The starting design was a nanobody (VHH) of 125 residues, set against a GIY-YIG nuclease family protein from unclassified Colwelliaceae.

Starting design: QVQLQESGGGTVQPGGSLKLSCSAAPEIASSIRIMGWFRQAPGQEREFVAGIVLRLGHTYYADSVKGRFTISRDNAMNAVYLQMNSVKAEDTAVYYCAARKNVLKSRTPSEYDYWGQGTQVTVSS

Target: MINCAVYILTNKKHGTLYIGATRDLPRRIDQHHLQAIDCFTSKYNLRTLVYYQLCDHFYVALTREKQLKNWRRQWKINLIEEDNPDWLDLSSHFA

Backbone model:
Amino acid sequence: MINCAVYILTNKKHGTLYIGATRDLPRRIDQHHLQAIDCFTSKYNLRTLVYYQLCDHFYVALTREKQLKNWRRQWKINLIEEDNPDWLDLSSHFA
Amino acid sequence: QVQLQESGGGTVQPGGSLKLSCSAAPEIASSIRIMGWFRQAPGQEREFVAGIVLRLGHTYYADSVKGRFTISRDNAMNAVYLQMNSVKAEDTAVYYCAARKNVLKSRTPSEYDYWGQGTQVTVSS
């Protein structure tokens, strides 16, 4: 099962964006929901998963994460809205 | 006008393998978010088999096929495949390709926007 991913969390539609990479997306999302692993995402209540890209290898996810962190905010919004125009919480994909 | 086209159906022995394919017509490719497979045996309701969130890569399966069937997508994201391994007599059905505009997954036929004509898979010894 492919679980490596780059992902984007937010607190509301067009809110604060957090970009991360992980070897195990389902587990990482659970950790964010419990607010157990990152002071920044906990402080800003960044729990809504609005985008992800599953990758065969972790190094691909890391490379993509670095790319996305350098993108303009509007480009990140366009990426999210390409598949998720309503900013629906995609964590249900892993429930 | 055919919007989803299945291929690959046929007869296979129990324990064997078969690969189904489905392609999406260009006019719907940009609007669909999920492609998947349903099946219908005679006298039964259409049931979910497998689905994939095309651009995000998440796959999901009916419990009855987990570990035996694998859904995958082509690089252009306008075709999907169903690899059927270790097939059983109860896998005999017409298999339908389906596509959904919404990115949230669903196992419910009425929530899918586009359908293929179906391809027969027959498992017989």

All structures and effects on binding described here were computed, not measured. Numbering is sequential along each chain rather than by an antibody scheme, and residues belong to the binder unless marked as the target's.

Arg33 of CDR1 and Arg55 of CDR2 faced an acidic patch, the target's helical Glu82 and Asp83. Further along CDR2, Leu56 and His58 lay on an aromatic surface formed by target Tyr51 and Tyr52, in a strand, and target His93 and Phe94, in a helix. Val53 also touched target His93. In CDR3, Val103, Leu104 and Lys105 covered target Asn84, Leu88, Leu90 and His93.

The first variant put tyrosine in place of Leu56, which rested on target Tyr51 and Tyr52, and glycine in place of Leu104, which touched target Leu88. For this pair, the model expected binding to fall. No reliable pose emerged, so crowding by the tyrosine could not be told apart from loss of the leucine side chain at 104.

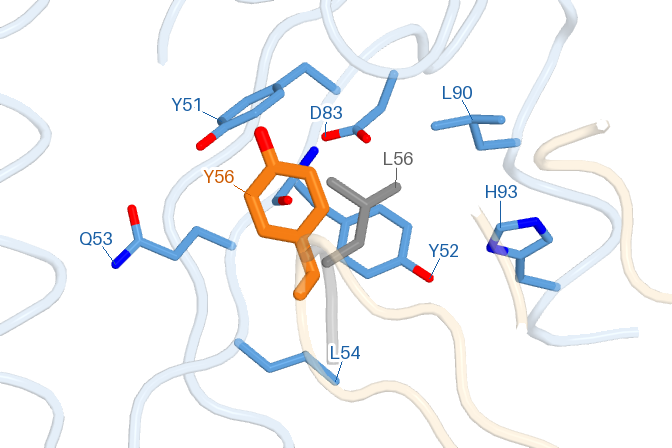
Tyrosine (orange) in place of Leu56 (gray), overlaid on the earlier pose, with target residues including Tyr51 and Tyr52 in blue. Only one of the repeated predictions is pictured each time, with dashes for its possible hydrogen bonds; the text counts only contacts that most of the models share.

Histidine was tried in place of Val53, which leaned on target His93. Owing to this change, the predicted complex weakened. The binder could not be placed with confidence; a polar ring may have fitted poorly where the small valine sat.

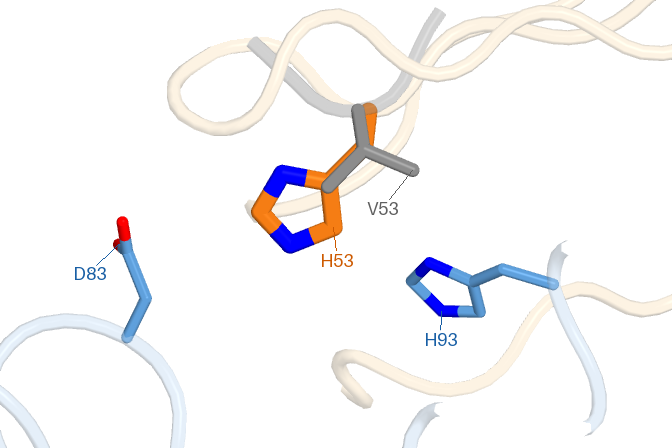
Histidine in place of Val53, near target Asp83 and His93.

Next came glutamine in place of His58 and lysine in place of Leu104. The histidine had touched target Tyr52, His93 and Phe94 and hydrogen-bonded to the target His93 backbone, while the leucine met target Leu88. When these changes were modeled, the complex was greatly destabilized. Its geometry was uncertain. Both changes put flexible polar groups against largely nonpolar surfaces, and either could have been responsible.

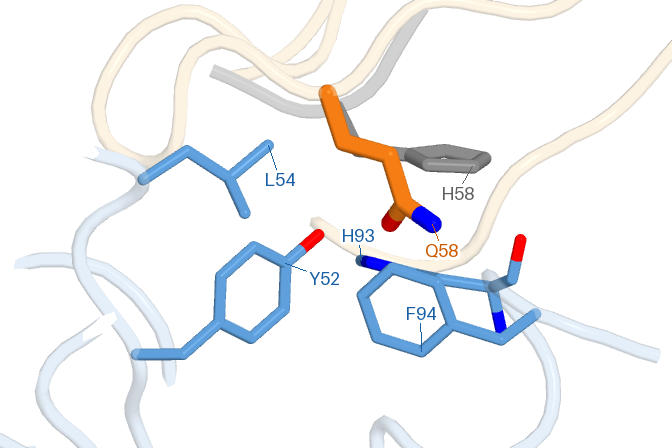
Glutamine in place of His58, overlaid on the earlier pose beside target Tyr52, Leu54, His93 and Phe94.

Isoleucine in place of Val53 added a single carbon to the side chain against target His93. This was expected to weaken binding sharply, and it yielded no dependable pose. Since histidine was also larger than valine, limited room was a plausible explanation for both results.

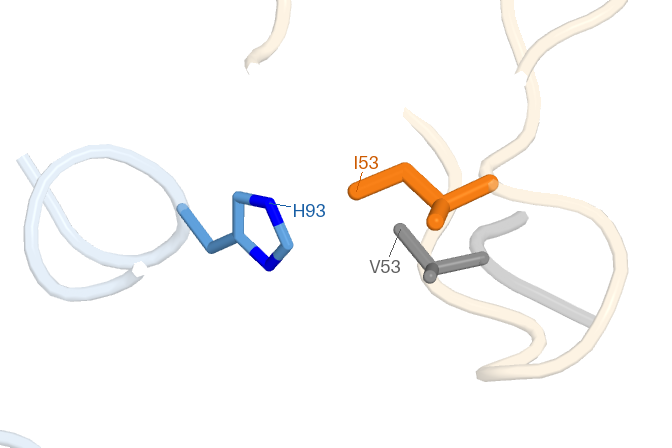
Isoleucine in place of Val53, beside target His93.

Another variant put methionine in place of Leu56, on target Tyr51 and Tyr52, and alanine in place of Lys105, which lay against target His93 and hydrogen-bonded to its backbone. For these changes, the model expected binding to rise, and the variant became the current lead. Met56 touched target Tyr52 and Leu90 and formed a backbone-to-backbone hydrogen bond with target Leu54. Ala105 only grazed target His93, and Arg33 lost its hydrogen bond to the target Asp83 backbone. The flexible methionine may have let CDR2 settle against the strand, although neither change was tested alone.

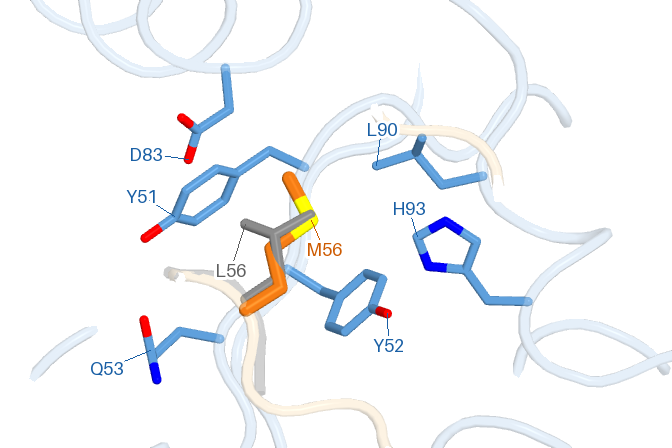
Methionine in place of Leu56, among target residues including Tyr51, Tyr52 and Leu90.

On that lead, lysine went in place of Arg33 and isoleucine in place of Arg55. Both arginines had formed salt bridges with target Asp83, and Arg33 also hydrogen-bonded to the target Glu82 backbone. Owing to the pair, the modeled complex weakened severely. No trustworthy pose remained, but removing one positive charge and shortening the reach of the other probably suited the acidic patch poorly.

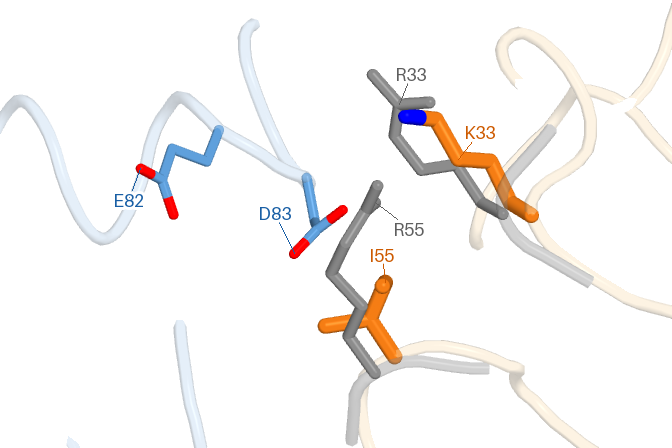
Lysine in place of Arg33 and isoleucine in place of Arg55, with target Glu82 and Asp83.

Phenylalanine was tried in place of Leu104, the neighbor of target Leu88. When this was modeled, the complex was strongly destabilized, and its arrangement was unresolved. Hydrophobicity alone seemed insufficient here, perhaps because a broad, rigid ring could not fit as leucine did.

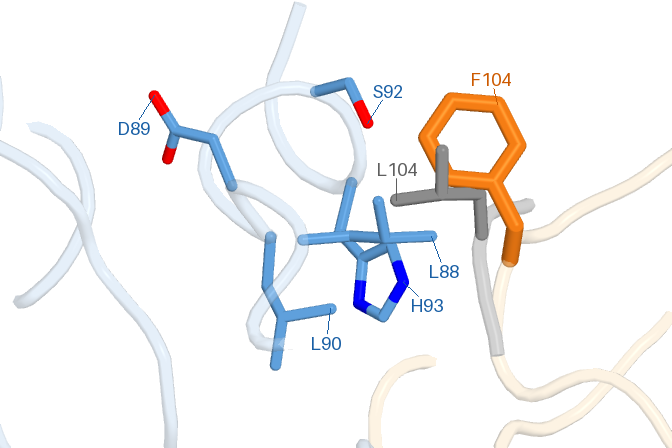
Phenylalanine in place of Leu104, near target Leu88, Leu90 and His93.

Tyrosine in place of Arg33 altered the residue that paired with target Asp83 and bonded to the target Glu82 backbone. The change was expected to weaken binding. Tyrosine still touched target Asp83 but made neither the salt bridge nor the hydrogen bond, and Val103 lost its own contact with that aspartate. Packing apparently could not replace arginine's polar interactions.

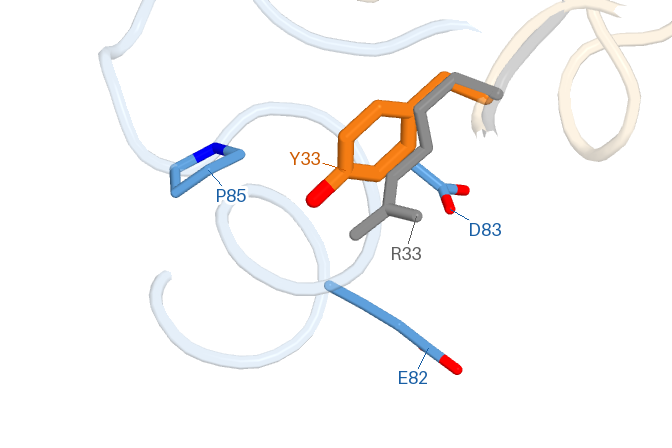
Tyrosine in place of Arg33, with target Glu82, Asp83 and Pro85.

Phenylalanine then went in place of His58, which sat among target Tyr52, His93 and Phe94 with a hydrogen bond to the target backbone. For this change, the model expected binding to rise, and Phe58 joined Met56 and Ala105 in the current lead. The new ring kept the same neighbors without the hydrogen bond, while the Ala105 backbone gained one to target His93. Nonpolar packing in this aromatic cluster probably mattered more than histidine's polar contact.

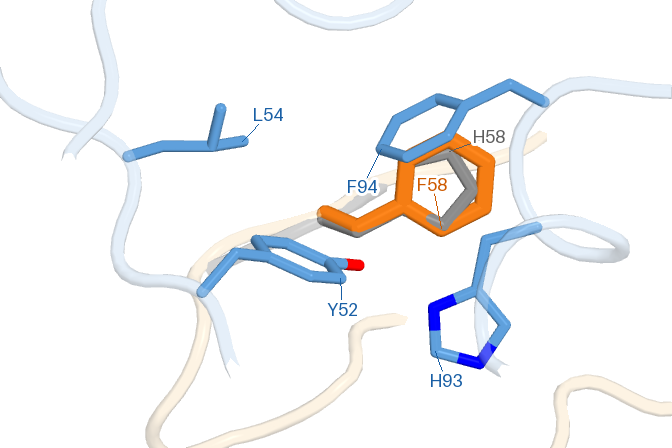
Phenylalanine in place of His58, with target Tyr52, Leu54, His93 and Phe94.

The next variant had tyrosine in place of Arg55, which in this lead formed salt bridges with target Glu82 and Asp83. Owing to this change, the predicted complex weakened markedly. There was no convincing pose to inspect, though the loss of charge beside the carboxylates was a likely cause.

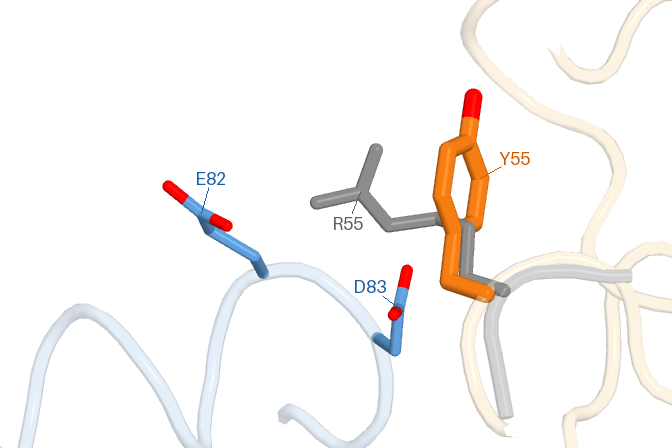
Tyrosine in place of Arg55, near target Glu82 and Asp83.

Alanine was put in place of Val103, which nestled against target Asp83 and Asn84 and hydrogen-bonded through its backbone to target His93. When this was modeled, the complex was greatly destabilized. The backbone bond survived, but the packing vanished. Asn102 came against target Leu88, while Met56 lost its bond to target Leu54. Valine's methyl groups seemed to fill a space that helped seat CDR2 as well as CDR3.

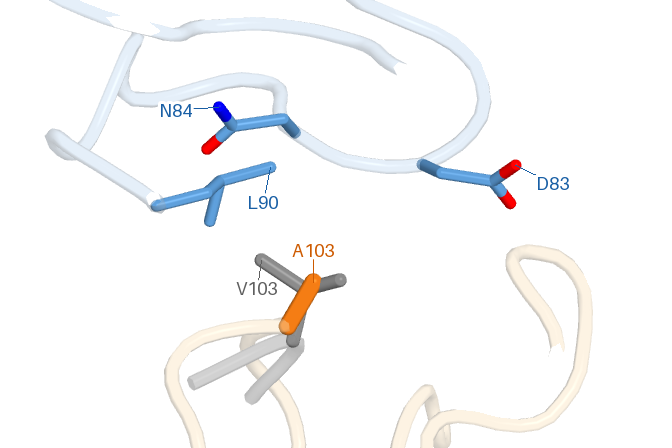
Alanine in place of Val103, with target Asp83, Asn84 and Leu90.

Isoleucine in place of Thr59 changed a CDR2 residue that had no consistent contact with the target. It was expected to improve binding and was carried into the current lead. Ile59 made no lasting contact either, so the contacts did not explain the gain.

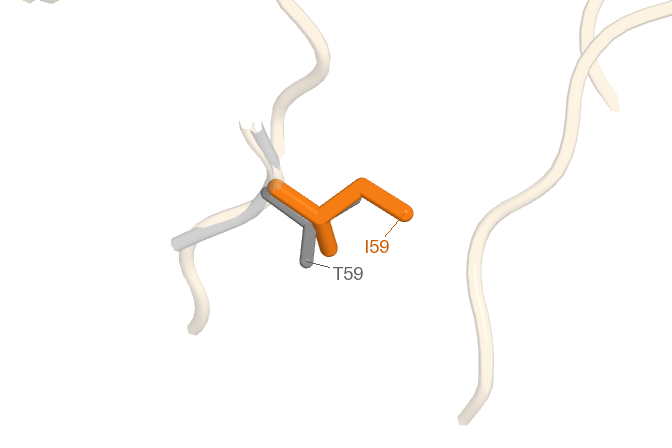
Isoleucine in place of Thr59, with no target residue near enough to draw.

Lysine was tried in place of Arg55, which lay against target Glu82 and Asp83, formed salt bridges with both, and now had a backbone hydrogen bond to target Gln53. For this change, the model expected binding to fall. Lysine kept the salt bridges and the backbone bond but no longer packed against target Glu82, and Val103 lost contact with target Asp83. Arginine's broad, flat guanidinium group probably contributed shape as well as charge.

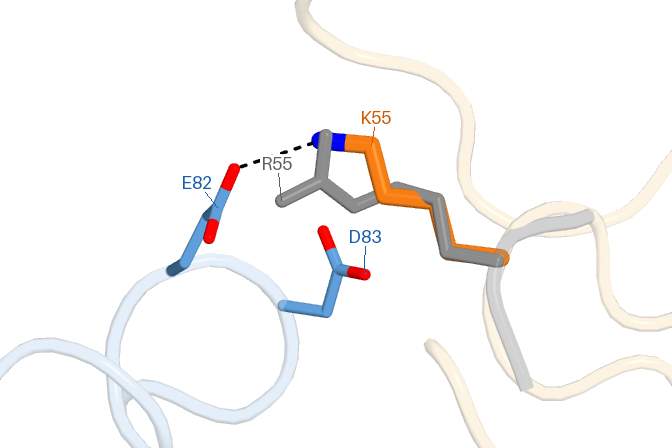
Lysine in place of Arg55, beside target Glu82 and Asp83.

One variant combined leucine in place of Met56 with glycine in place of Phe58. The methionine had touched target Tyr51, Tyr52 and Leu90 and bonded to the target Leu54 backbone; the ring had met target Tyr52, His93 and Phe94. Owing to these changes, the computed complex weakened drastically. Leu56 retained only the tyrosine contacts, and Gly58 offered just a backbone hydrogen bond to target Tyr52. Val103 replaced Leu104 against target Leu90, and Ala105 lost its bond to target His93. Stripping cover from the aromatic surface was the likely cost, though each change's share was unknown.

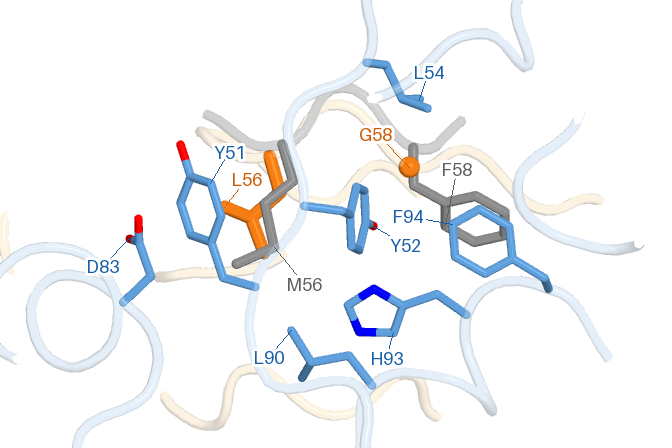
Leucine in place of Met56 and glycine in place of Phe58, with target residues including Tyr51, Tyr52, His93 and Phe94.

In CDR3, histidine went in place of Asn102, which only brushed target Leu88, and glutamate in place of Leu104, which rested on target Leu88 and Leu90. When the pair was modeled, the complex was heavily destabilized. His102 stayed peripheral. Glu104 still met target Leu88 but yielded target Leu90 to Val103, and the Ala105 backbone bond disappeared. A carboxylate beside leucines was plausibly unfavorable, although the histidine could also have contributed.

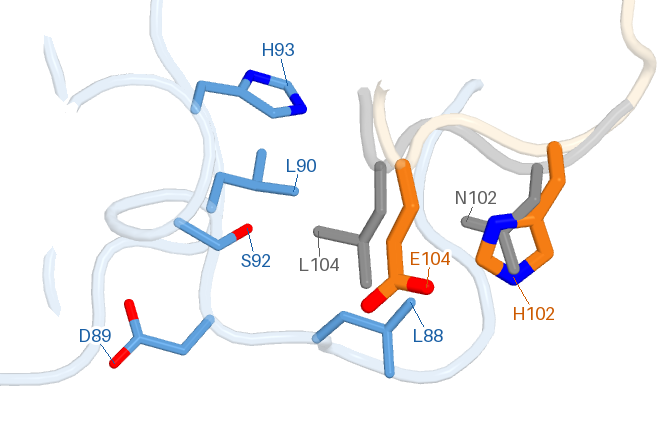
Glutamate in place of Leu104 and histidine in place of Asn102, near target Leu88, Asp89 and Leu90.

Tryptophan in place of Arg55 again altered the partner of target Glu82, Asp83 and Gln53. It was expected to weaken binding greatly. The indole scarcely reached target Gln53 and Asp83, and the salt bridges and backbone bond were gone. As with tyrosine, a neutral ring appeared to be a poor match for the acidic patch.

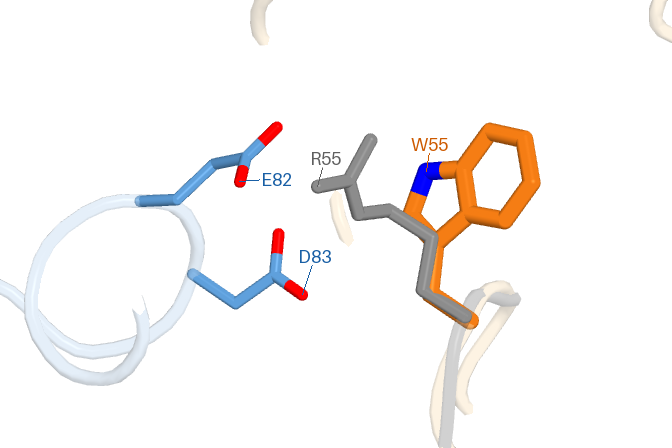
Tryptophan in place of Arg55, with target Glu82 and Asp83.

Leucine was tried in place of Val103, which adjoined target Asp83 and Asn84 and bonded to target His93. For this change, the model expected binding to fall steeply, and it gave no settled pose. Taken with the alanine result, this suggested a space closely matched to valine's size and branching.

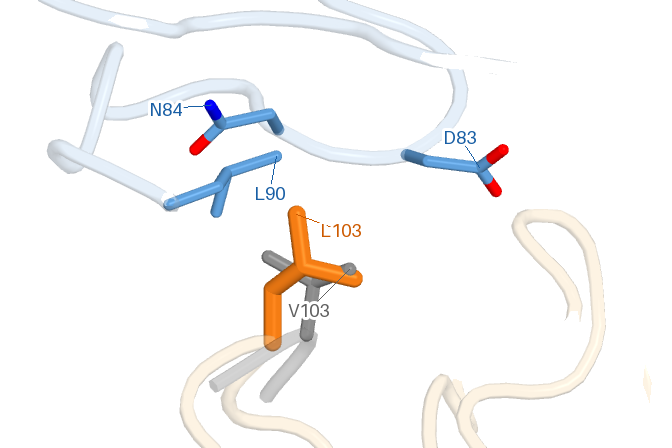
Leucine in place of Val103, near target Asp83, Asn84 and Leu90.

Tyrosine in place of Arg33 was paired with tryptophan in place of Phe58. The arginine had engaged target Glu82 and Asp83, and the phenylalanine target Tyr52, His93 and Phe94. Owing to these changes, the predicted complex weakened sharply. Tyr33 again merely touched target Asp83. Trp58 kept the aromatic neighbors, reached target Pro26 and hydrogen-bonded to the target His93 backbone. However, Met56 left target Tyr51, Val103 traded target Asp83 for target Leu90, and Ala105 lost its backbone bond. Tyr33 had been unfavorable alone in an earlier lead, and the larger ring may have added to that by displacing its neighbors.

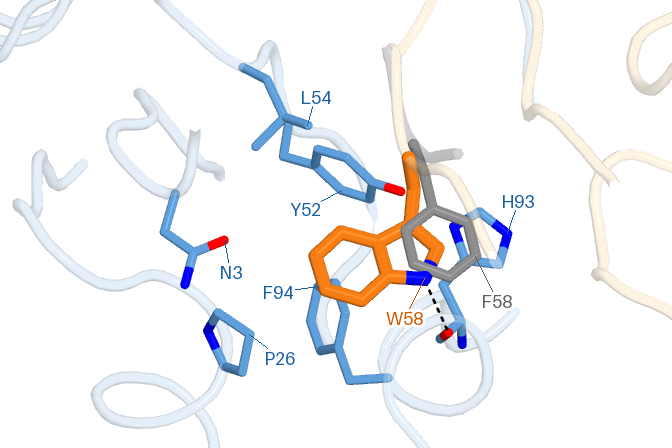
Tryptophan in place of Phe58, with target residues including Pro26, Tyr52, His93 and Phe94.

The best design overall carried Met56, Phe58, Ile59 and Ala105. It was predicted to bind far better than the starting design, and its interface was modeled with confidence.

Final design: QVQLQESGGGTVQPGGSLKLSCSAAPEIASSIRIMGWFRQAPGQEREFVAGIVLRMGFIYYADSVKGRFTISRDNAMNAVYLQMNSVKAEDTAVYYCAARKNVLASRTPSEYDYWGQGTQVTVSS

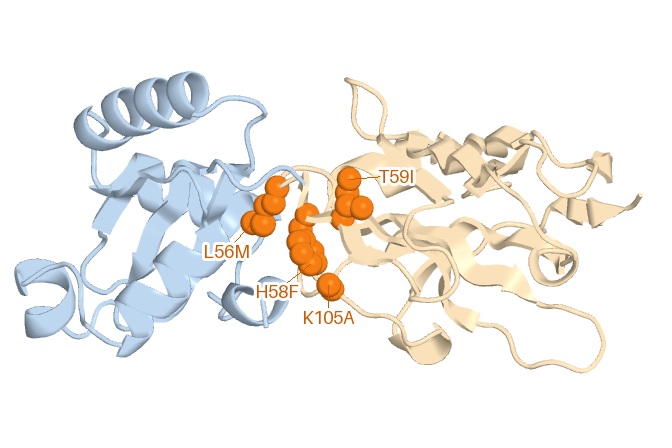
The final complex, with the target pale blue, the binder pale orange and the side chains that differ from the start as orange spheres.

The predictions favored a binder that met the target's acidic patch with arginines and its neighboring nonpolar surface with closely fitted hydrophobic side chains. Arg33 and Arg55 served target Glu82 and Asp83; aromatic replacements fared worse at both positions, and even lysine fell short at 55. Around target Tyr52, His93 and Phe94, the preferred combination was a flexible methionine at 56, its backbone bonded to target Leu54, and phenylalanine at 58. Alanine at 105 was favored together with that methionine, and isoleucine at 59 helped for no visible reason.

Elsewhere the predictions favored the original aliphatic residues: valine at 53 against target His93, valine at 103 against target Asp83 and Asn84, and leucine at 104 against target Leu88 and Leu90. They argued against enlarging 53, shrinking or lengthening 103, and placing phenylalanine at 104. Less directly, since these came only in paired changes, they also discouraged glycine or a charge at 104 and removal of the ring at 58.